Q: How does an antibody grip a site where hydrophobic and aromatic side chains sit among acidic ones? It has to cover the greasy surface without stranding charges away from water. The target is a recombinase domain-containing protein from Enterobacteriaceae.

Target sequence: MSNLNFPSGSLAEARANAREKYYNKMRPIVESLLEFGYGETAMANVLNNKGLFTSHGKEFNVGTVKHLLKMLGYKD

Starting antibody Fv: VH: QVQLQESGPGLVKPSETLSLTCTVSGFSVSDLILHWVRQAPGKGLEWLGVILGDGETIYNTPFTSRLTISVDTSKNQFSLKLSSVTAADTAVYYCARFGFSEPGHWGQGTLVTVSS VL: EIVLTQSPDFQSVTPKEKVTITCRASQSVGRLLHWYQQKPDQSPKLLIKHASTLESGIPSRFSGSGSGTDFTLTINSLEAEDAATYYCQQLNSGPMTFGQGTKLEIK

Modelled complex:
């Protein structure tokens, strides 16, 4: 889907699009780890070993894995 | 489309080892996360463990000393061995893919009876 | 280990009625909870994934809700073919445990 001529998006719209793209990339990766039964520490290690970063460009830890799971809709 | 088919002997004697295979068609075993689940007659579902296509496993705690789950990429099969069986191990055994982003698939199940 | 407790264990139901089955987890599983239907001599059939997402091909009379520790499967207008045993399953962490089951029979 493309929308070539909608009014220029705000900075907030551009950030929302980038965030959605990030989470769409991460979802299948995270789902495989969840399906296998990895805990949050193991998940952080695997994501870091794959060279993947948080949405803010940092390495994962347990807290940011928990945040990722929340943003993907798997946790509260 | 993935298809899963359990096979193995229907009768196993007490103290012996139960051996089953799960034959996969439609996908390579290297692309699957495969679970084993069993169900004693008239009872509920019991998760046994999971294997990745590279051979990494997680077992349910009560079975860690008796259970081996493995993969054979040349035969496109997963295997389950449960040692030192008793009548309590009588069950229908399923191999399954639990539908995360992909559709869930369960084999038809195979009954194993542990009896003298 | 996360224990899932379903309620009721058994229910005799009349066609066209609304049926509600609950599943309570001993600790939070977020939304990582599936619902299955199992008829005699058949494999479990996935109905609802991730608490509320209807699996493809499942009739819309089935729905799921809940998050955290308390979950509900609803059959909005029971049909005769819905007589079966229903299980919840948590996928939050291994071991991936199941509820004890809820058997629905037609009155």
């Amino acid at each position: 889907m493309s929308n070539l001529n909608f009014p220029s998006g705000s900075l907030a719209e551009a950030r929302a699009n980038a965030r959605e793209k990030y989470y769409n990339k991460m979802r299948p990766i995270v789902e495989s780890l969840l399906e296998f039964g990895y805990g949050e520490t193991a998940m952080a290690n695997v994501l870091n070993n794959k060279g993947l970063f948080t949405s803010h460009g940092k390495e994962f830890n347990v807290g940011t894995v928990k945040h990722l799971l929340k943003m993907l809709g798997y946790k509260d | 489309q993935v298809q899963l088919q359990e096979s193995g002997p229907g009768l196993v004697k007490p103290s012996e080892t139960l051996s089953l295979t799960c034959t996969v068609s439609g996908f390579s075993v290297s692309d699957l996360i495969l679970h084993w689940v069993r169900q004693a007659p008239g009872k509920g579902l019991e998760w046994l463990g999971v294997i990745l296509g590279d051979g990494e496993t997680i077992y349910n705690t009560p079975f860690t000393s008796r259970l081996t789950i493995s993969v054979d990429t040349s035969k496109n099969q997963f295997s389950l061995k449960l040692s030192s069986v008793t009548a309590a191990d009588t069950a229908v055994y399923y191999c399954a893919r639990f539908g995360f982003s992909e559709p869930g698939h369960w084999g038809q199940g195979t009954l194993v009876t542990v009896s003298s | 280990e996360i224990v899932l407790t379903q309620s009721p264990d058994f229910q005799s139901v009349t066609p066209k009625e609304k049926v509600t089955i609950t599943c309570r987890a001993s600790q939070s599983v977020g939304r990582l909870l599936h619902w299955y239907q199992q008829k005699p001599d058949q494999s479990p059939k996935l109905l609802i994934k991730h608490a509320s997402t209807l699996e493809s091909g499942i009739p819309s009379r089935f729905s799921g809700s809940g998050s955290g520790t308390d979950f509900t499967l609803t059959i909005n207008s029971l049909e005769a073919e819905d007589a079966a045993t229903y299980y919840c399953q948590q996928l939050n962490s291994g071991p991936m445990t199941f509820g004890q089951g809820t058997k629905l029979e037609i009155k």

A: Every structure and binding change here is a computed prediction, not a measurement. Numbering runs sequentially along each chain, without an antibody scheme.

At the start, heavy-chain I33, V50, L52, E56 and I58 surround F36 on a target helix, and heavy-chain F100 lies against target E31, L34 and E35. The light chain meets target L34 and the loop from Y74 to D76.

Q: What do heavy-chain E56R and R97Y do to that baseline?

A: The design scores far below it. In the baseline, heavy-chain E56 rests on target F36 and hydrogen-bonds to Y38, while heavy-chain R97 only grazes target E35. The variant has no reliable placement, so the charge reversal in CDR-H2 cannot be separated from the loss of arginine in CDR-H3.

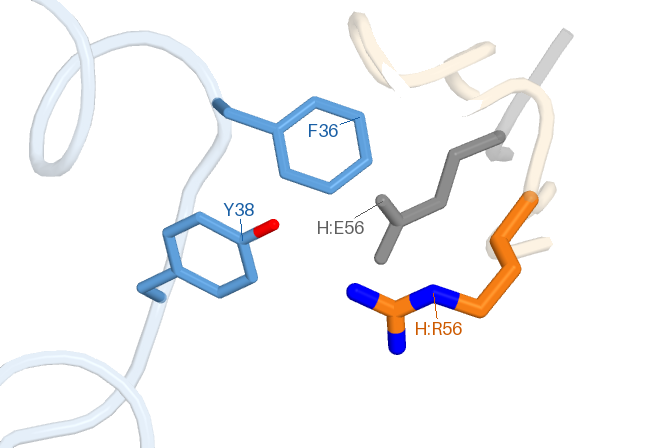
Heavy-chain E56R is overlaid on the baseline pose near target F36 and Y38, with the old side chain gray, the new one orange and target residues blue. Throughout, dashed lines are the polar contacts of just the one model drawn; the text goes by what most predictions agree on, which may be fewer bonds.

Q: How about heavy-chain I33L with E56F?

A: Predicted binding is much weaker. Baseline I33 spans target S32, E35 and F36, and leucine branches differently. Phenylalanine cannot make the hydrogen bond from E56 to target Y38. Either could matter, but the new complex is too uncertain to read.

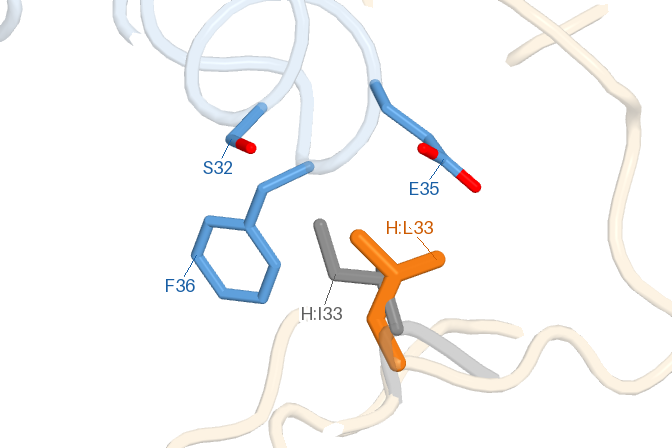
Heavy-chain I33L is overlaid on the baseline pose beside target S32, E35 and F36.

Q: And heavy-chain V50L with I51L?

A: This pair also scores far below the baseline. V50 sits against target F36, which I51 scarcely reaches. A longer side chain at 50 might crowd the ring, though without a dependable pose that remains a guess.

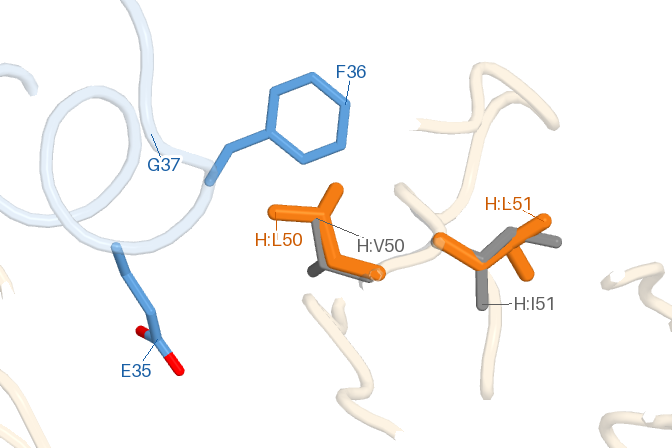
Heavy-chain V50L and I51L are overlaid on the baseline pose near target E35, F36 and G37.

Q: What happens with heavy-chain L52I and light-chain G94S?

A: The design is predicted to bind more tightly and becomes the baseline. Isoleucine keeps leucine's contact with target F36. In CDR-L3, glycine hardly meets target G37, whereas serine hydrogen-bonds to its backbone. That bond is a plausible contributor, but neither substitution is tested alone.

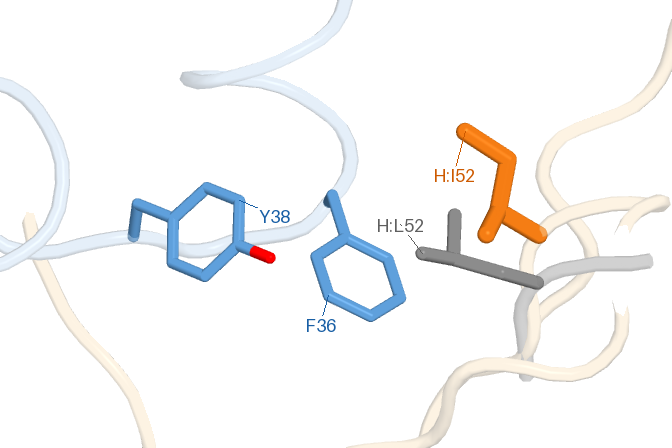
Heavy-chain L52I is shown with target F36 and Y38.

Q: What about heavy-chain L34I alone?

A: It scores above the baseline and is carried forward. Neither side chain at this CDR-H1 position makes steady contact with the target, so contacts do not explain the gain. It may adjust how the loop holds neighboring I33.

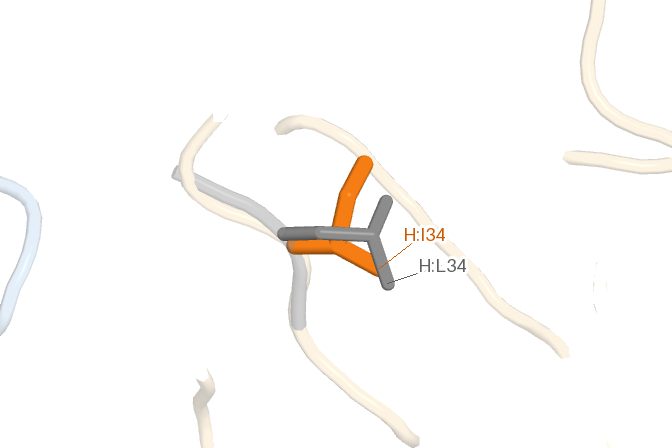
Heavy-chain L34I is shown with no target residue close enough to draw.

Q: How do heavy-chain I52F and F100Y fare?

A: They score far below the baseline, in which I52 touches target F36 and F100 touches target L34 and E35. No trustworthy pose emerges. A ring at 52 may be too bulky, or the added hydroxyl at 100 may lack a partner.

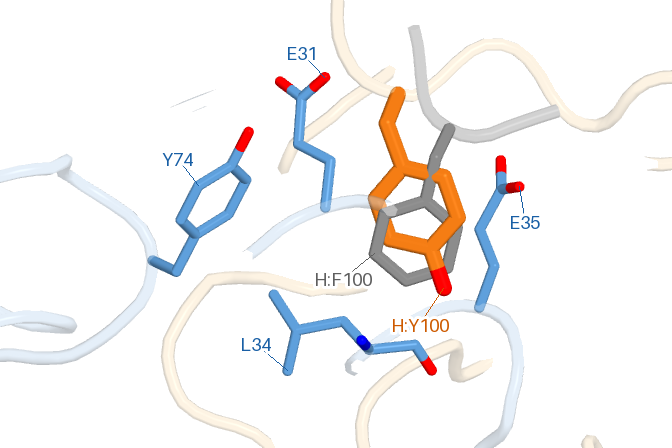
Heavy-chain F100Y is shown with target E31, L34, E35 and Y74.

Q: What comes of heavy-chain I58T with light-chain H50W?

A: The prediction is weaker binding. Threonine, smaller and more polar, gives up most of isoleucine's contact with target F36, while tryptophan lies against target Y74 as histidine does. Elsewhere, heavy-chain I33 loses target F36, and heavy-chain S101 loses its hydrogen bond to target E31. Heavy-chain H35 shifts its hydrogen bond from the backbone of target E35 to the side chain, and both it and light-chain M96 gain packing there. Those gains apparently fail to offset the losses.

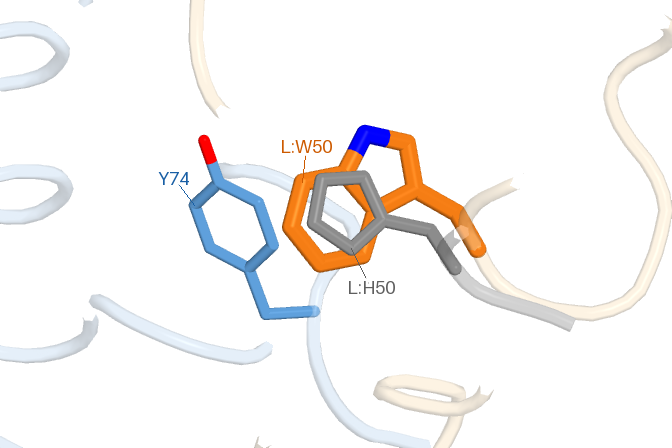
Light-chain H50W is shown with target Y74.

Q: And heavy-chain I52M with light-chain H50M?

A: This design scores above the baseline and replaces it. Heavy-chain M52 retains the contact with target F36, and light-chain M50 the one with target Y74. Heavy-chain S101 adds a hydrogen bond from its own backbone to target E31. Flexible, nonpolar methionine may mold well to aromatic rings, although the credit belongs to the pair.

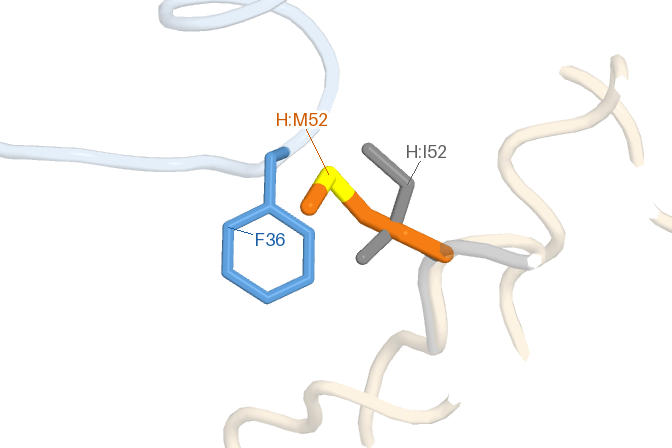
Heavy-chain I52M is shown with target F36.

Q: What does heavy-chain E56Y do?

A: It is predicted to bind more weakly. Tyrosine touches both target F36 and Y38, but glutamate's hydrogen bond to Y38 is gone. This suggests that a carboxylate accepting a bond from the target's hydroxyl is worth more here than added aromatic contact.

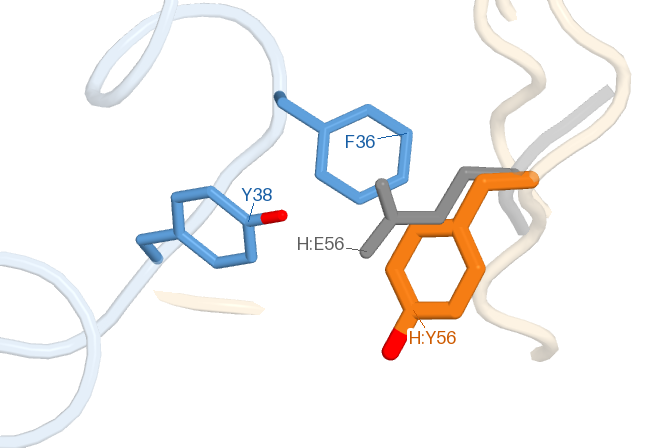
Heavy-chain E56Y is shown with target F36 and Y38.

Q: How about heavy-chain I33N with F100R?

A: The pair scores far below the baseline. Arginine keeps phenylalanine's contacts with target E31, L34 and E35 and adds a salt bridge to E35. Light-chain R31 also gains one to target D76. Asparagine, however, touches only target E35, losing isoleucine's reach to S32 and F36. Lost hydrophobic packing, the cost of burying a charge, or both may outweigh the salt bridges.

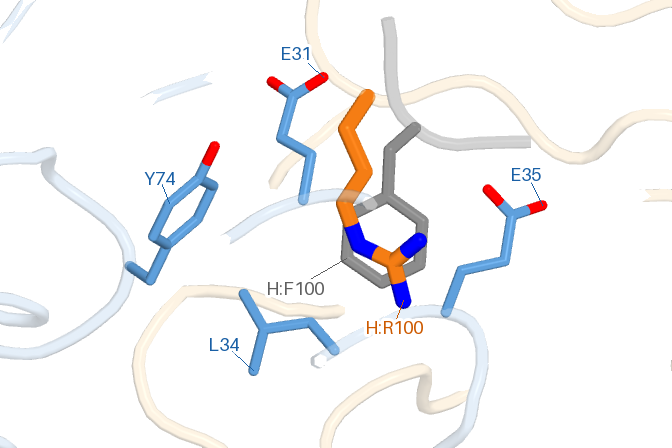
Heavy-chain F100R is shown with target E31, L34, E35 and Y74.

Q: What follows from light-chain R31Y and M50W?

A: Modelled binding is weaker. Tyrosine preserves the backbone-to-backbone hydrogen bond with target Y74 and adds packing against Y74 and K75. Tryptophan, like methionine, touches target Y74. Meanwhile, target E31 loses its contact with heavy-chain F100 and its hydrogen bonds to heavy-chain S101. Both designs containing light-chain W50 lose hydrogen bonding to E31, hinting that the large ring displaces CDR-H3, though neither isolates it.

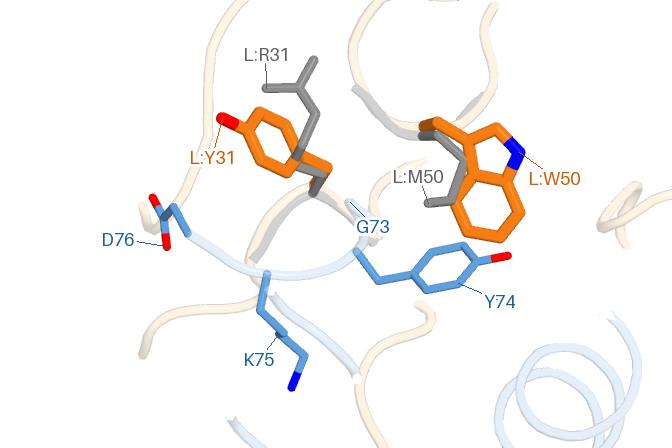
Light-chain R31Y and M50W are shown with target G73, Y74, K75 and D76.

Q: What about heavy-chain M52W with F100R?

A: That design lands far below the baseline. M52 normally meets target F36, and F100 meets target E31, L34 and E35, but the variant cannot be placed with confidence. Both designs with a ring at 52 fare badly, yet both also replace F100, so the cause stays open.

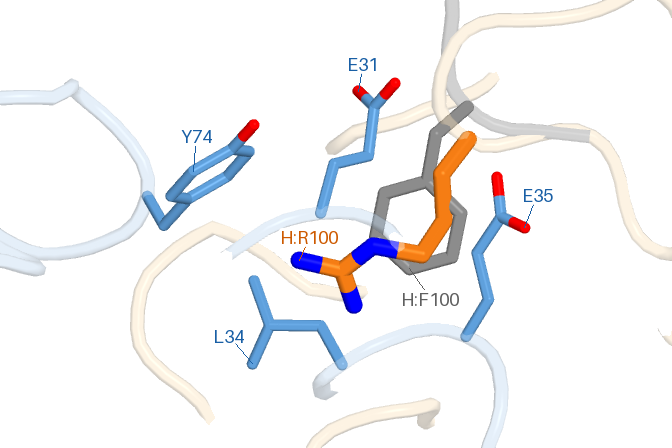
Heavy-chain F100R is overlaid on the baseline pose near target E31, L34, E35 and Y74.

Q: And heavy-chain S101H with light-chain L32W?

A: Much weaker binding is predicted. In the baseline, heavy-chain S101 bonds to target E31 through both backbone and side chain, and light-chain L32 lies against target L34 and Y74. Both replacements are larger and might not fit, but there is no credible pose to check.

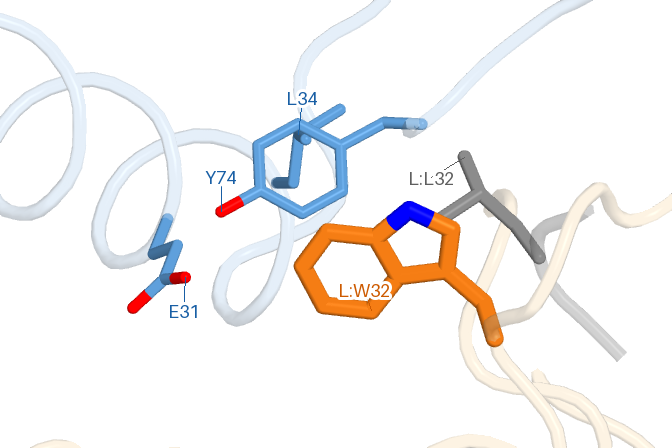
Light-chain L32W is shown with target E31, L34 and Y74.

Q: How does light-chain R31K compare?

A: It scores about level with the baseline, which keeps arginine. Either residue hydrogen-bonds to target Y74 backbone to backbone, which probably explains why exchanging these positive side chains matters so little.

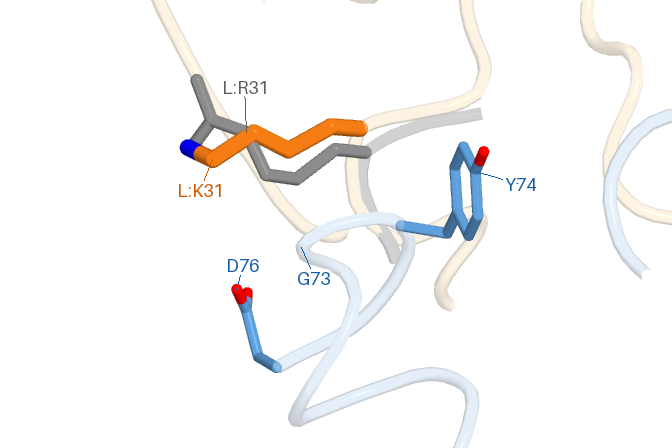
Light-chain R31K is shown with target G73, Y74 and D76.

Q: What does light-chain L32R do?

A: It is predicted to bind far more weakly. Leucine touches target L34 and Y74, while arginine keeps only L34. Light-chain R31 also loses its backbone bond with target Y74, heavy-chain I33 loses target F36, and heavy-chain S101 loses its backbone bond to target E31. A long, charged side chain in this hydrophobic spot seems to unsettle both chains.

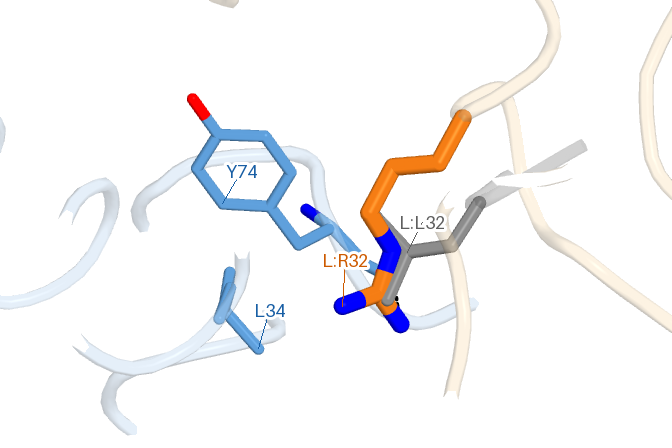
Light-chain L32R is shown with target L34 and Y74.

Q: Which design is best overall?

A: The one carrying heavy-chain L34I and L52M with light-chain H50M and G94S. It scores far above the start, and its predicted interface is moderately confident.

Its sequence: VH: QVQLQESGPGLVKPSETLSLTCTVSGFSVSDLIIHWVRQAPGKGLEWLGVIMGDGETIYNTPFTSRLTISVDTSKNQFSLKLSSVTAADTAVYYCARFGFSEPGHWGQGTLVTVSS VL: EIVLTQSPDFQSVTPKEKVTITCRASQSVGRLLHWYQQKPDQSPKLLIKMASTLESGIPSRFSGSGSGTDFTLTINSLEAEDAATYYCQQLNSSPMTFGQGTKLEIK

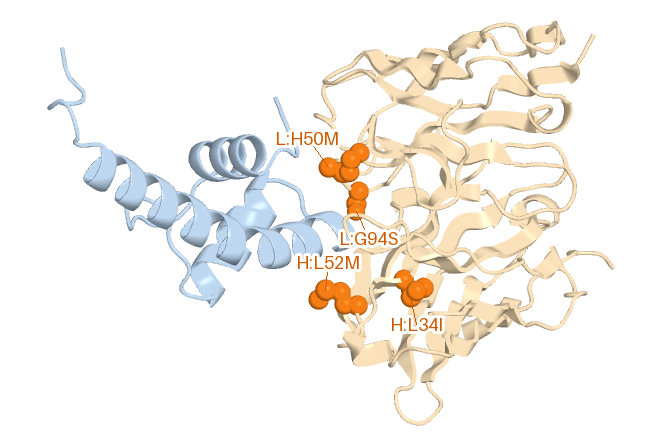
The final complex shows the target in pale blue and the binder in pale orange, with side chains that differ from the start as orange spheres.

Q: So what does this target want from a binder?

A: The predictions favor moderately sized nonpolar side chains around its aromatic rings: heavy-chain I33, V50, M52 and I58 around target F36, and light-chain L32 and M50 against target Y74. Heavy-chain F100 covers the helix, although it is never varied alone, and heavy-chain I34 helps without steady contact.

They also favor specific polar partners: heavy-chain E56 for target Y38, heavy-chain S101 for target E31, and probably light-chain S94 for the backbone of target G37. Light-chain 31 bonds through its backbone and accepts arginine or lysine.

They disfavor arginine at light-chain 32 and tyrosine at heavy-chain 56. On the less certain evidence of paired substitutions, they also disfavor rings at heavy-chain 52, tryptophan at light-chain 32 or 50, and polar replacements for the isoleucines around target F36. Added salt bridges or aromatic contacts do not appear to repay the loss of existing packing and hydrogen bonds.